The target is 16S rRNA (guanine966-N2)-methyltransferase from Aquificota.

Target sequence: MIRITGGEAKGRSIKSPPGRKTRPILASIRKVLFDTLGERVLDANFLDVFGGVGTVGIEALSRGAKRAVFVEKDYRMARLIRENLELLGYFHKGVVIRGDAFKVPEFLKNMGPYDIIFLGPPYGLKGIGKLPALYLPLLSKGGILVVQHHHKTELALESGFISRVKRIGENQLTFYIPEGS

Starting minibinder: MSKKELEKKLEKLFKKVKEFVKYALKKGMPEEDIEDFYEIFGFLFNTLLNSKDLSEKEIKKRLKIFKKELKKLYKKYPEIFDKNPFMKKILSN

Structure prediction before any mutation:
Amino acid sequence: MIRITGGEAKGRSIKSPPGRKTRPILASIRKVLFDTLGERVLDANFLDVFGGVGTVGIEALSRGAKRAVFVEKDYRMARLIRENLELLGYFHKGVVIRGDAFKVPEFLKNMGPYDIIFLGPPYGLKGIGKLPALYLPLLSKGGILVVQHHHKTELALESGFISRVKRIGENQLTFYIPEGS
Amino acid sequence: MSKKELEKKLEKLFKKVKEFVKYALKKGMPEEDIEDFYEIFGFLFNTLLNSKDLSEKEIKKRLKIFKKELKKLYKKYPEIFDKNPFMKKILSN
Repeated sequence: MIRITGGEAKGRSIKSPPGRKTRPILASIRKVLFDTLGERVLDANFLDVFGGVGTVGIEALSRGAKRAVFVEKDYRMARLIRENLELLGYFHKGVVIRGDAFKVPEFLKNMGPYDIIFLGPPYGLKGIGKLPALYLPLLSKGGILVVQHHHKTELALESGFISRVKRIGENQLTFYIPEGS
Repeated sequence: MSKKELEKKLEKLFKKVKEFVKYALKKGMPEEDIEDFYEIFGFLFNTLLNSKDLSEKEIKKRLKIFKKELKKLYKKYPEIFDKNPFMKKILSN
């Protein structure tokens, strides 16, 4: 069981997959993420890529995001995200797209732009460094893209954006922020 | 229409979607296709919830995409969809 750490649904639990198949984002990392995002979450169109069981996007909804869109390739994980949204009464605020995050599904483009994009790829996944370039075009004006990654994984600088880094142990959050914002 | 009234209508719509899913599962629609069905209706809910922030042209475009994707699933399971009056109404409009 994974516990929501803030907002309307604080203290409520969401379902996690059995076994060690998927590791949910640590509560400490979620707290750093949302403390850093602050009021940007309020009324935000939030995108949670590599959604897993939906922990980050659901936390965003609990903290006042207007909408959350989730990308998850595995239909069993997509179902779990949907069930968790329903459990919390968020079925109408969340949309789960089954698709390959590296191909940027068409429904995803149609529901944008996004004020906050969170990329939480599994740490062993090839091509993590390519993800910011694929998703930055989907940001709304003044939007922020965040990548959770192992601190040893290098992420490219992206033209038109500055990056800020927060390290939590072996984990790192890299924030891409538009220049002049 | 108020935000509360819209959410109440979406809850009614969601109940009808779940009734169809129950029937479709009993009739052997694969779980992968059920999740695709939910995705398609999730897109509709997003469109309706955002309708005040969208132009009439953009709403019309999104509804065309919704209908196109729903028809693809209908073509795979016409006998399942044809037995549900709510789905028949959506597909005919």

All structures here are models, and every effect on binding is a computed estimate that no experiment has checked.

Q: Round 1 makes the change E69D in the binder's third helix. How does it compare with the starting design?

A: It is a far poorer predicted binder, so the start remains the template, the design on which further changes are made. The shorter D69 lies against the target's F107, just as E69 does. Elsewhere, the backbone of binder L49 loses a hydrogen bond to target R67, but the contacts offer no clear reason for so large a drop.

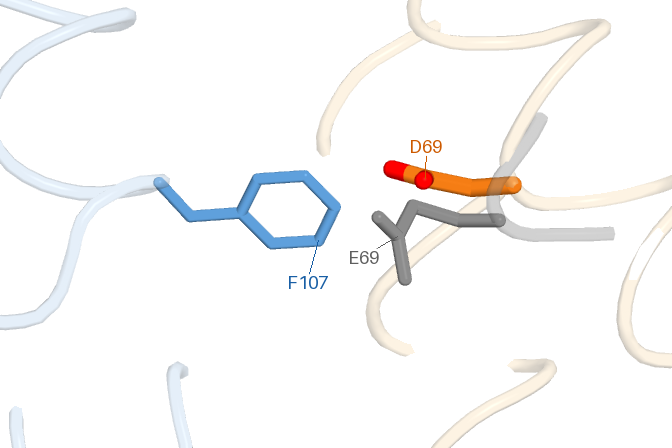
E69D beside target F107, with the old side chain in gray, the new one in orange and the target in blue. Throughout, dashed lines are the polar contacts of just the one model drawn; the text counts only contacts that most of the models share.

Q: What does F14Y, in the first helix, do in round 2?

A: The modelled interface improves. F14 rests against the target's E86 and F91; Y14 keeps both contacts and adds a hydrogen bond to E86. The likely benefit is that tyrosine offers the acid a hydroxyl without giving up the aromatic ring. This design becomes the template.

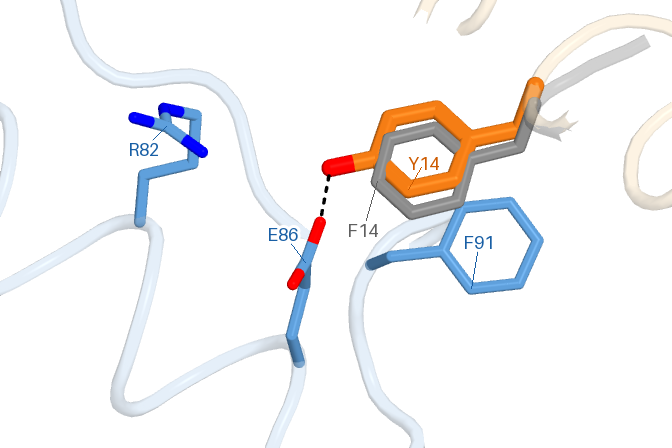
F14Y with target R82, E86 and F91.

Q: Round 3 combines E31D and N46Y in the second helix with I65T in the third. How does it fare?

A: It underperforms in silico and is set aside. D31 preserves the contact with target Y75 and the salt bridge to R79, and T65 still meets F107. Where N46 touches only the target's M111, Y46 also reaches R67, V69 and V95 and hydrogen-bonds to the M111 backbone. More contact evidently need not mean a better design, though the cost could come from any of the three changes.

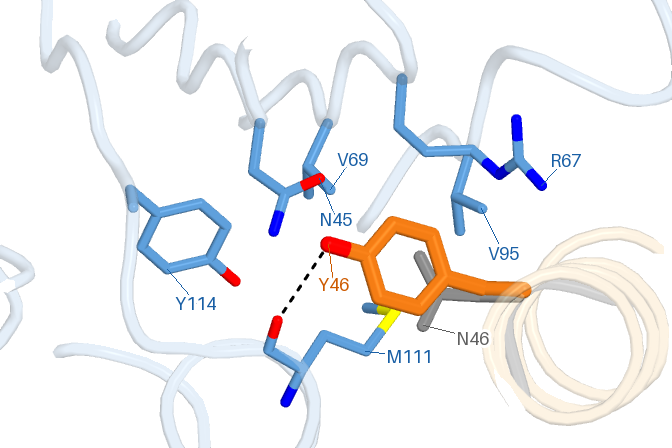
N46Y among target R67, V69, V95 and M111.

Q: What comes of G42Q, N46T and L49A, all in the second helix, in round 4?

A: The design is expected to be a stronger binder, and all three changes enter the template. G42 only grazes target V95, whereas Q42 lies along G94 and V95 and hydrogen-bonds to the backbone of V96. T46 trades M111 for the target's R67, K93, G94 and V95, while A49 largely withdraws from H92. Binder L10 now meets target F91, and binder N50 loses its hydrogen bond to R67. A closer fit along the target's strand is a plausible reason, since exposed backbone welcomes an amide partner, but no change is tested alone.

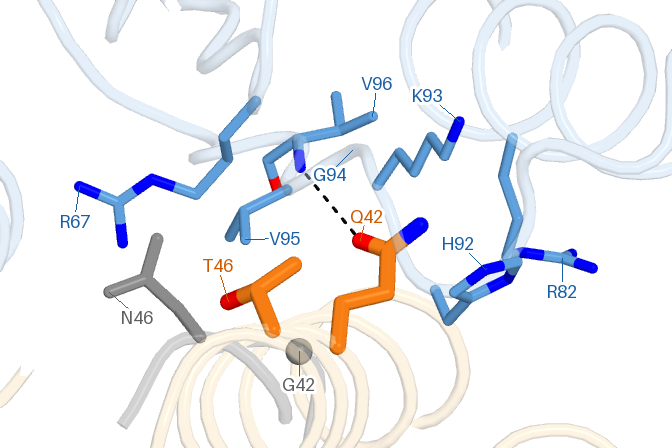
N46T and G42Q near target R67, K93, G94, V95 and V96.

Q: Round 5 tries E11R in the first helix with F43I and N50V in the second. What happens?

A: The modelled interface deteriorates sharply, and the template stands. R11 still touches target F91, but I43 reaches only F107, where F43 also covers M111, and V50 loses the contact N50 has with K66. Binder E39 shifts from the target's V96 and I97 into a salt bridge with R98. A smaller side chain at 43 may cover the hydrophobic patch less well, among other possible causes.

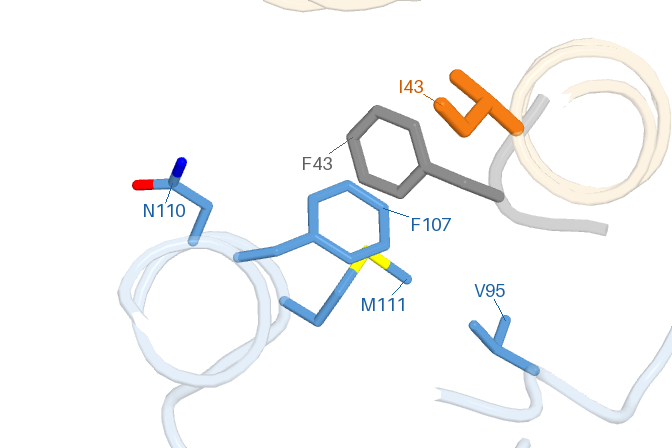
F43I with target V95, F107, N110 and M111.

Q: How do L10F, E31K and E32A perform in round 6?

A: They underperform by a wide margin in silico and are dropped. Early in the second helix, E31 hydrogen-bonds to target Y75 and forms a salt bridge with R79. K31 loses both bonds and puts a positive charge near that arginine, which is probably unfavorable. A32 still touches Y75, and in the first helix F10 meets target H92 instead of F91.

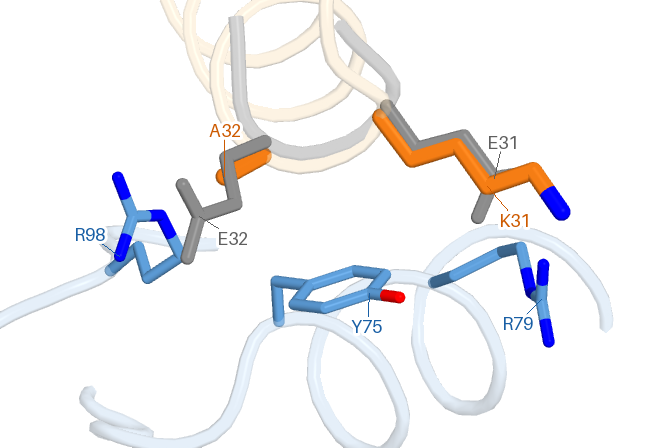
E31K and E32A near target Y75, R79 and R98.

Q: And L10F with E31P and E32D, in round 7?

A: This is a much poorer predicted binder than the template, which stays. F10 touches both F91 and H92 on the target, and D32 remains against Y75. P31 also touches Y75 but can make neither the hydrogen bond to it nor the salt bridge to R79. Rounds 6 and 7 both remove the acid at 31 and both carry L10F, so either could be responsible.

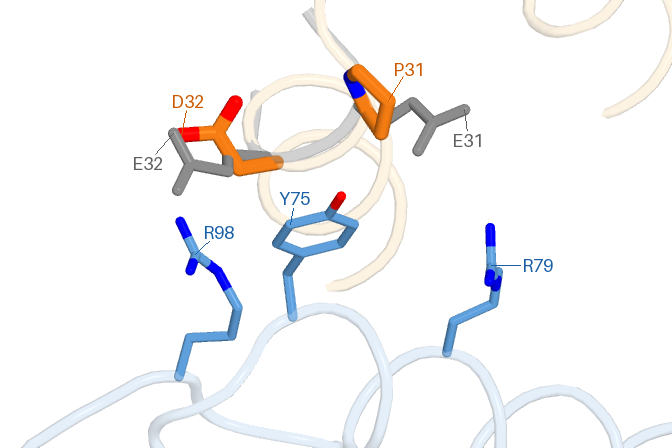
E32D and E31P near target Y75, R79 and R98.

Q: Round 8 introduces E35F, D36N and F43N along the second helix. What is the result?

A: The design is expected to be a far weaker binder and is not kept. It has no reliable modelled position on the target, so only the old contacts can be read. E35 forms salt bridges with target R79 and R82, D36 forms one with R98, and F43 covers F107 and M111. Removing two acids and a hydrophobic ring presumably takes away too much at once.

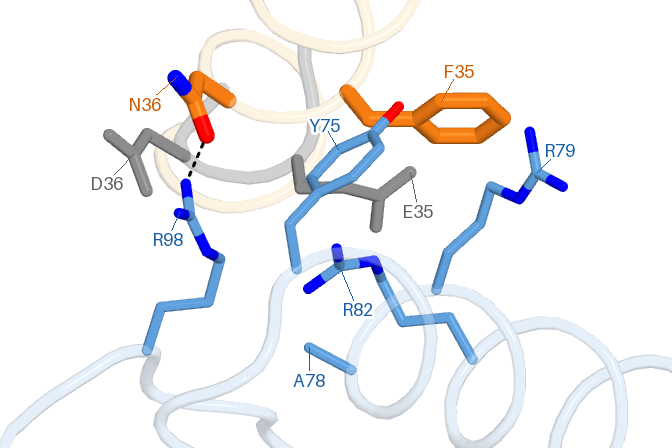
E35F and D36N with target Y75, R79, R82 and R98.

Q: What about E31T, E32A and F43P in round 9?

A: The design falls far below the template in silico and is discarded; its placement is too uncertain to show new contacts. Threonine lacks the charge that pairs E31 with target R79, and alanine shortens a side chain that rests on Y75. Proline removes the ring lying on F107 and M111 and, in mid-helix, may also distort the binder.

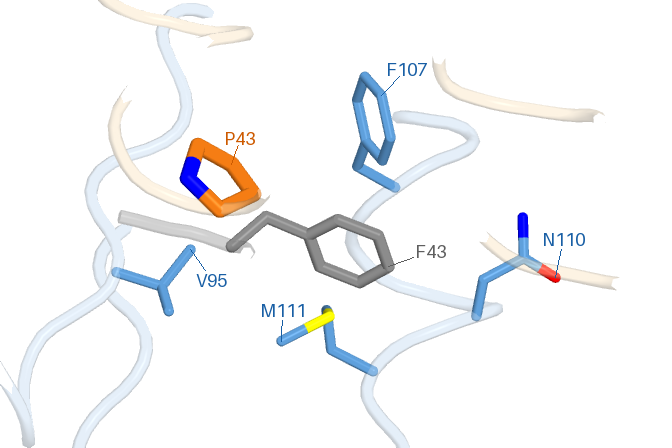
F43P near target V95, F107, N110 and M111.

Q: Round 10 brings together L10F, Y38E and T46H. How does that go?

A: It gives a far poorer predicted binder, with no dependable docked arrangement, and the template is unchanged. In the template, L10 touches target F91, Y38 lies against R82, and T46 nestles among R67, K93, G94 and V95. Histidine might be too bulky there, but that is a guess. An acid at 38, attractive on paper beside an arginine, does not rescue the combination.

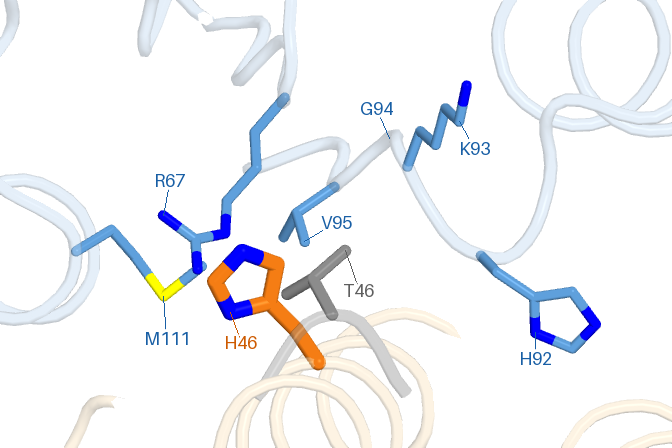
T46H among target R67, K93, G94 and V95.

Q: What do E32S, Y38R and E39Q do to the second helix's contacts in round 11?

A: The modelled interface deteriorates greatly, so none is retained. Locally little moves: S32 still touches target Y75, R38 still meets R82, and Q39 keeps the hydrogen bond to the R98 backbone while losing V96. Farther off, binder E7, L10 and E11 lose their hold on the target's H92 and F91, although Q42 gains hydrogen bonds. Making the binder more positive opposite these arginines may disturb how it sits.

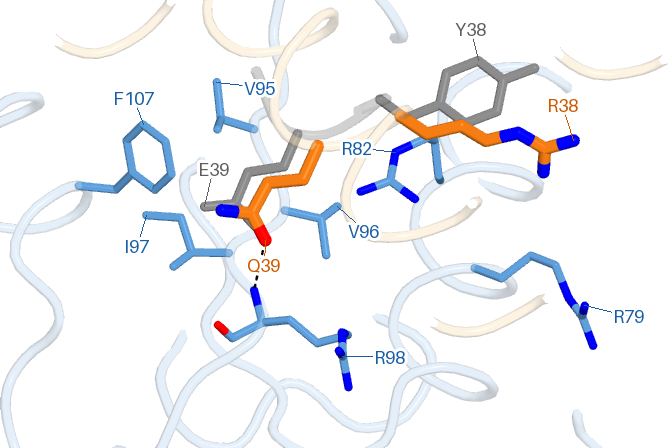
E39Q and Y38R near target R82, V96, I97, R98 and F107.

Q: Round 12 tests E7M in the first helix with E39G and N50L in the second. What follows?

A: The design outperforms the template in silico and replaces it. E7 touches only target H92, while M7 also reaches F91, a ring suited to methionine's flexible, nonpolar chain. G39 gives up the hydrogen bond to the R98 backbone and merely brushes V95, V96 and F107. Meanwhile the backbone of binder E32 gains a hydrogen bond to R98, and F43 reaches V95. L50 stays against target K66, though binder D53 loses its salt bridge there. Glycine may let the helix settle closer, but the credit belongs to the set.

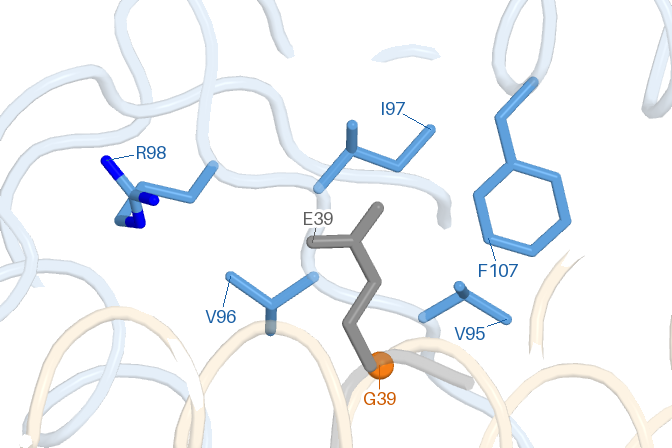
E39G facing target V95, V96, I97, R98 and F107.

Q: How do L10N, Y38H and T46S fare in round 13?

A: The design is expected to bind much more weakly and is not adopted. Polar N10 leaves target F91, as do binder M7 and E11. H38 stays against R82, and S46 replaces threonine's broad contact with the target's loop and strand by a hydrogen bond to R67. New hydrogen bonds, including some to R82, apparently cannot offset the lost packing.

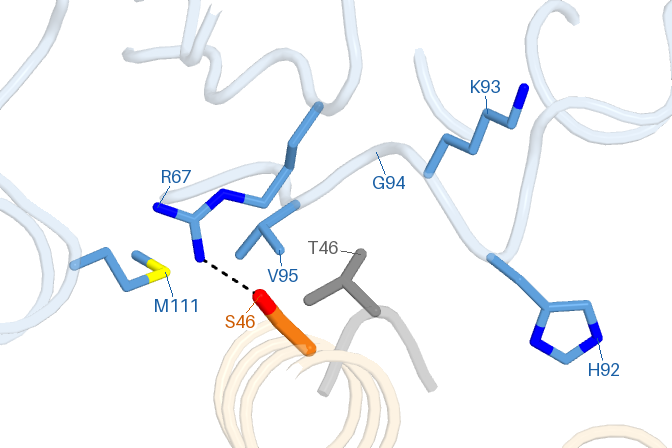
T46S near target R67, K93, G94 and V95.

Q: Round 14 places E32Y, G39I and I40W in the second helix. What is the effect?

A: The result is a poorer predicted binder, so the template holds. Y32 keeps target Y75 and the backbone hydrogen bond to R98, but no longer lies against that arginine. I39 meets V96 and R98, and W40 rests on F107, which I40 only skims. However, binder F43 loses V95 and E69 loses F107, suggesting that the added bulk displaces existing contacts.

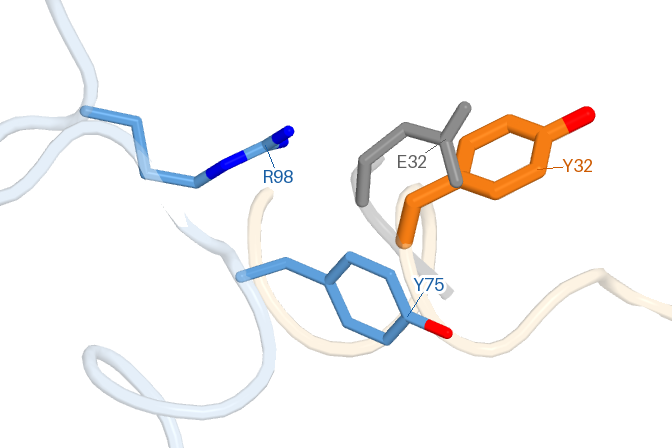
E32Y with target Y75 and R98.

Q: What does F45I do on its own in round 15?

A: The design performs about the same in silico, and the template keeps F45. From the second helix, either side chain contacts the target's F91 and H92, so an aromatic ring seems unnecessary here. Binder E35 loses target Y75 and F43 loses V95, with little net effect.

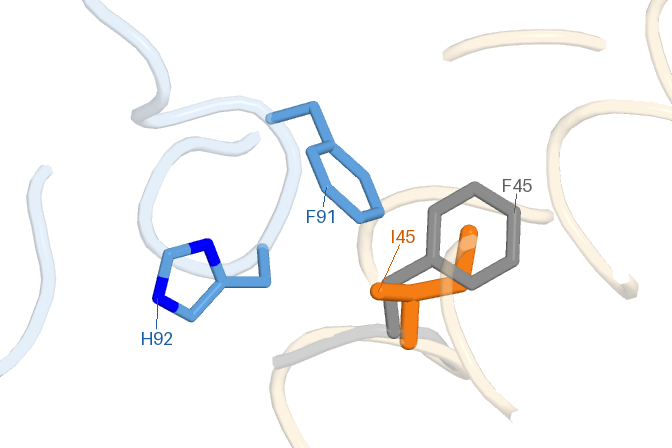
F45I against target F91 and H92.

Q: Round 16 combines L10F, K18L and Y38S. How does it turn out?

A: It underperforms badly in silico, and the changes are dropped. L18 cannot form the salt bridge that K18 makes with target E86. F10 loses F91, binder M7 and E11 also come away, and S38 still touches R82. Q42 gains hydrogen bonds to R82 and the F91 backbone, but the loosening of the first helix probably matters more.

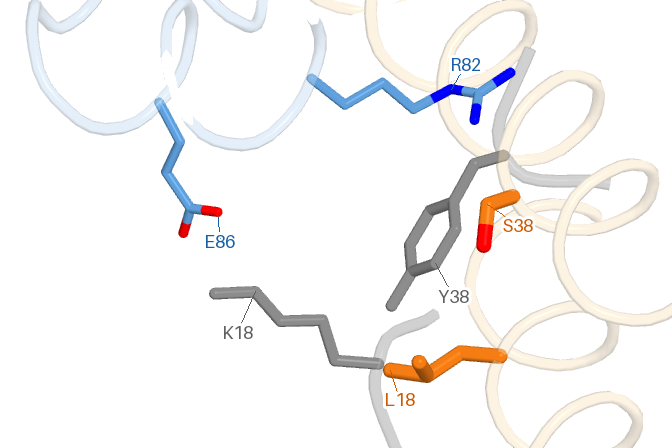
Y38S and K18L with target R82 and E86.

The best design is the template from round 12, carrying E7M, F14Y, E39G, G42Q, N46T, L49A and N50L. It has a confidently modelled interface and is a far better predicted binder than the start.

Final sequence: MSKKELMKKLEKLYKKVKEFVKYALKKGMPEEDIEDFYGIFQFLFTTLALSKDLSEKEIKKRLKIFKKELKKLYKKYPEIFDKNPFMKKILSN

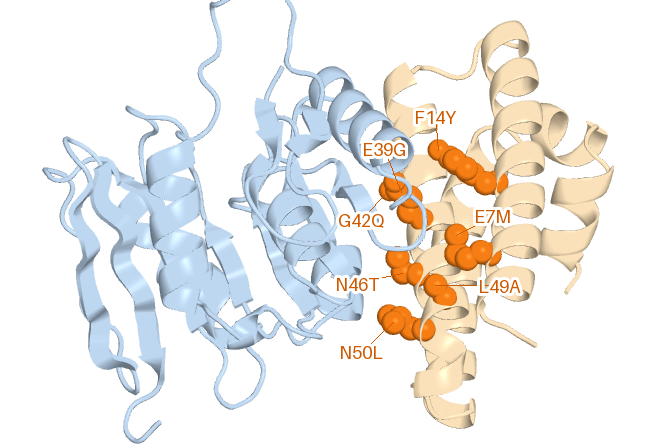
The final complex, with the target in pale blue, the binder in pale orange and the side chains that differ from the start as orange spheres.

Q: What does this target want from a binder?

A: The predictions favor acids at binder positions 31, 35 and 36, facing the target's R79, R82 and R98, with Y38 lying against R82. Around the target's F91 and H92 they favor nonpolar side chains at 7, 10 and 45, where phenylalanine and isoleucine do about equally well. Target E86 is best served by Y14 and K18. Along the target's strand from G94 to R98, the favored arrangement is glycine at 39, a backbone-bonding glutamine at 42 and a compact threonine at 46. F43 covers the target's V95, F107 and M111, with I65 and E69 also against F107.

The predictions disfavor shortening E69, and combinations that remove those acids, add positive charge opposite the arginines, replace F43 or Y38, or pull the first helix off F91. Extra bulk at 10, 40 or 46 appears only in designs that fare worse. Only E69D, F14Y and F45I are tested singly, so the other preferences are inferences from grouped changes.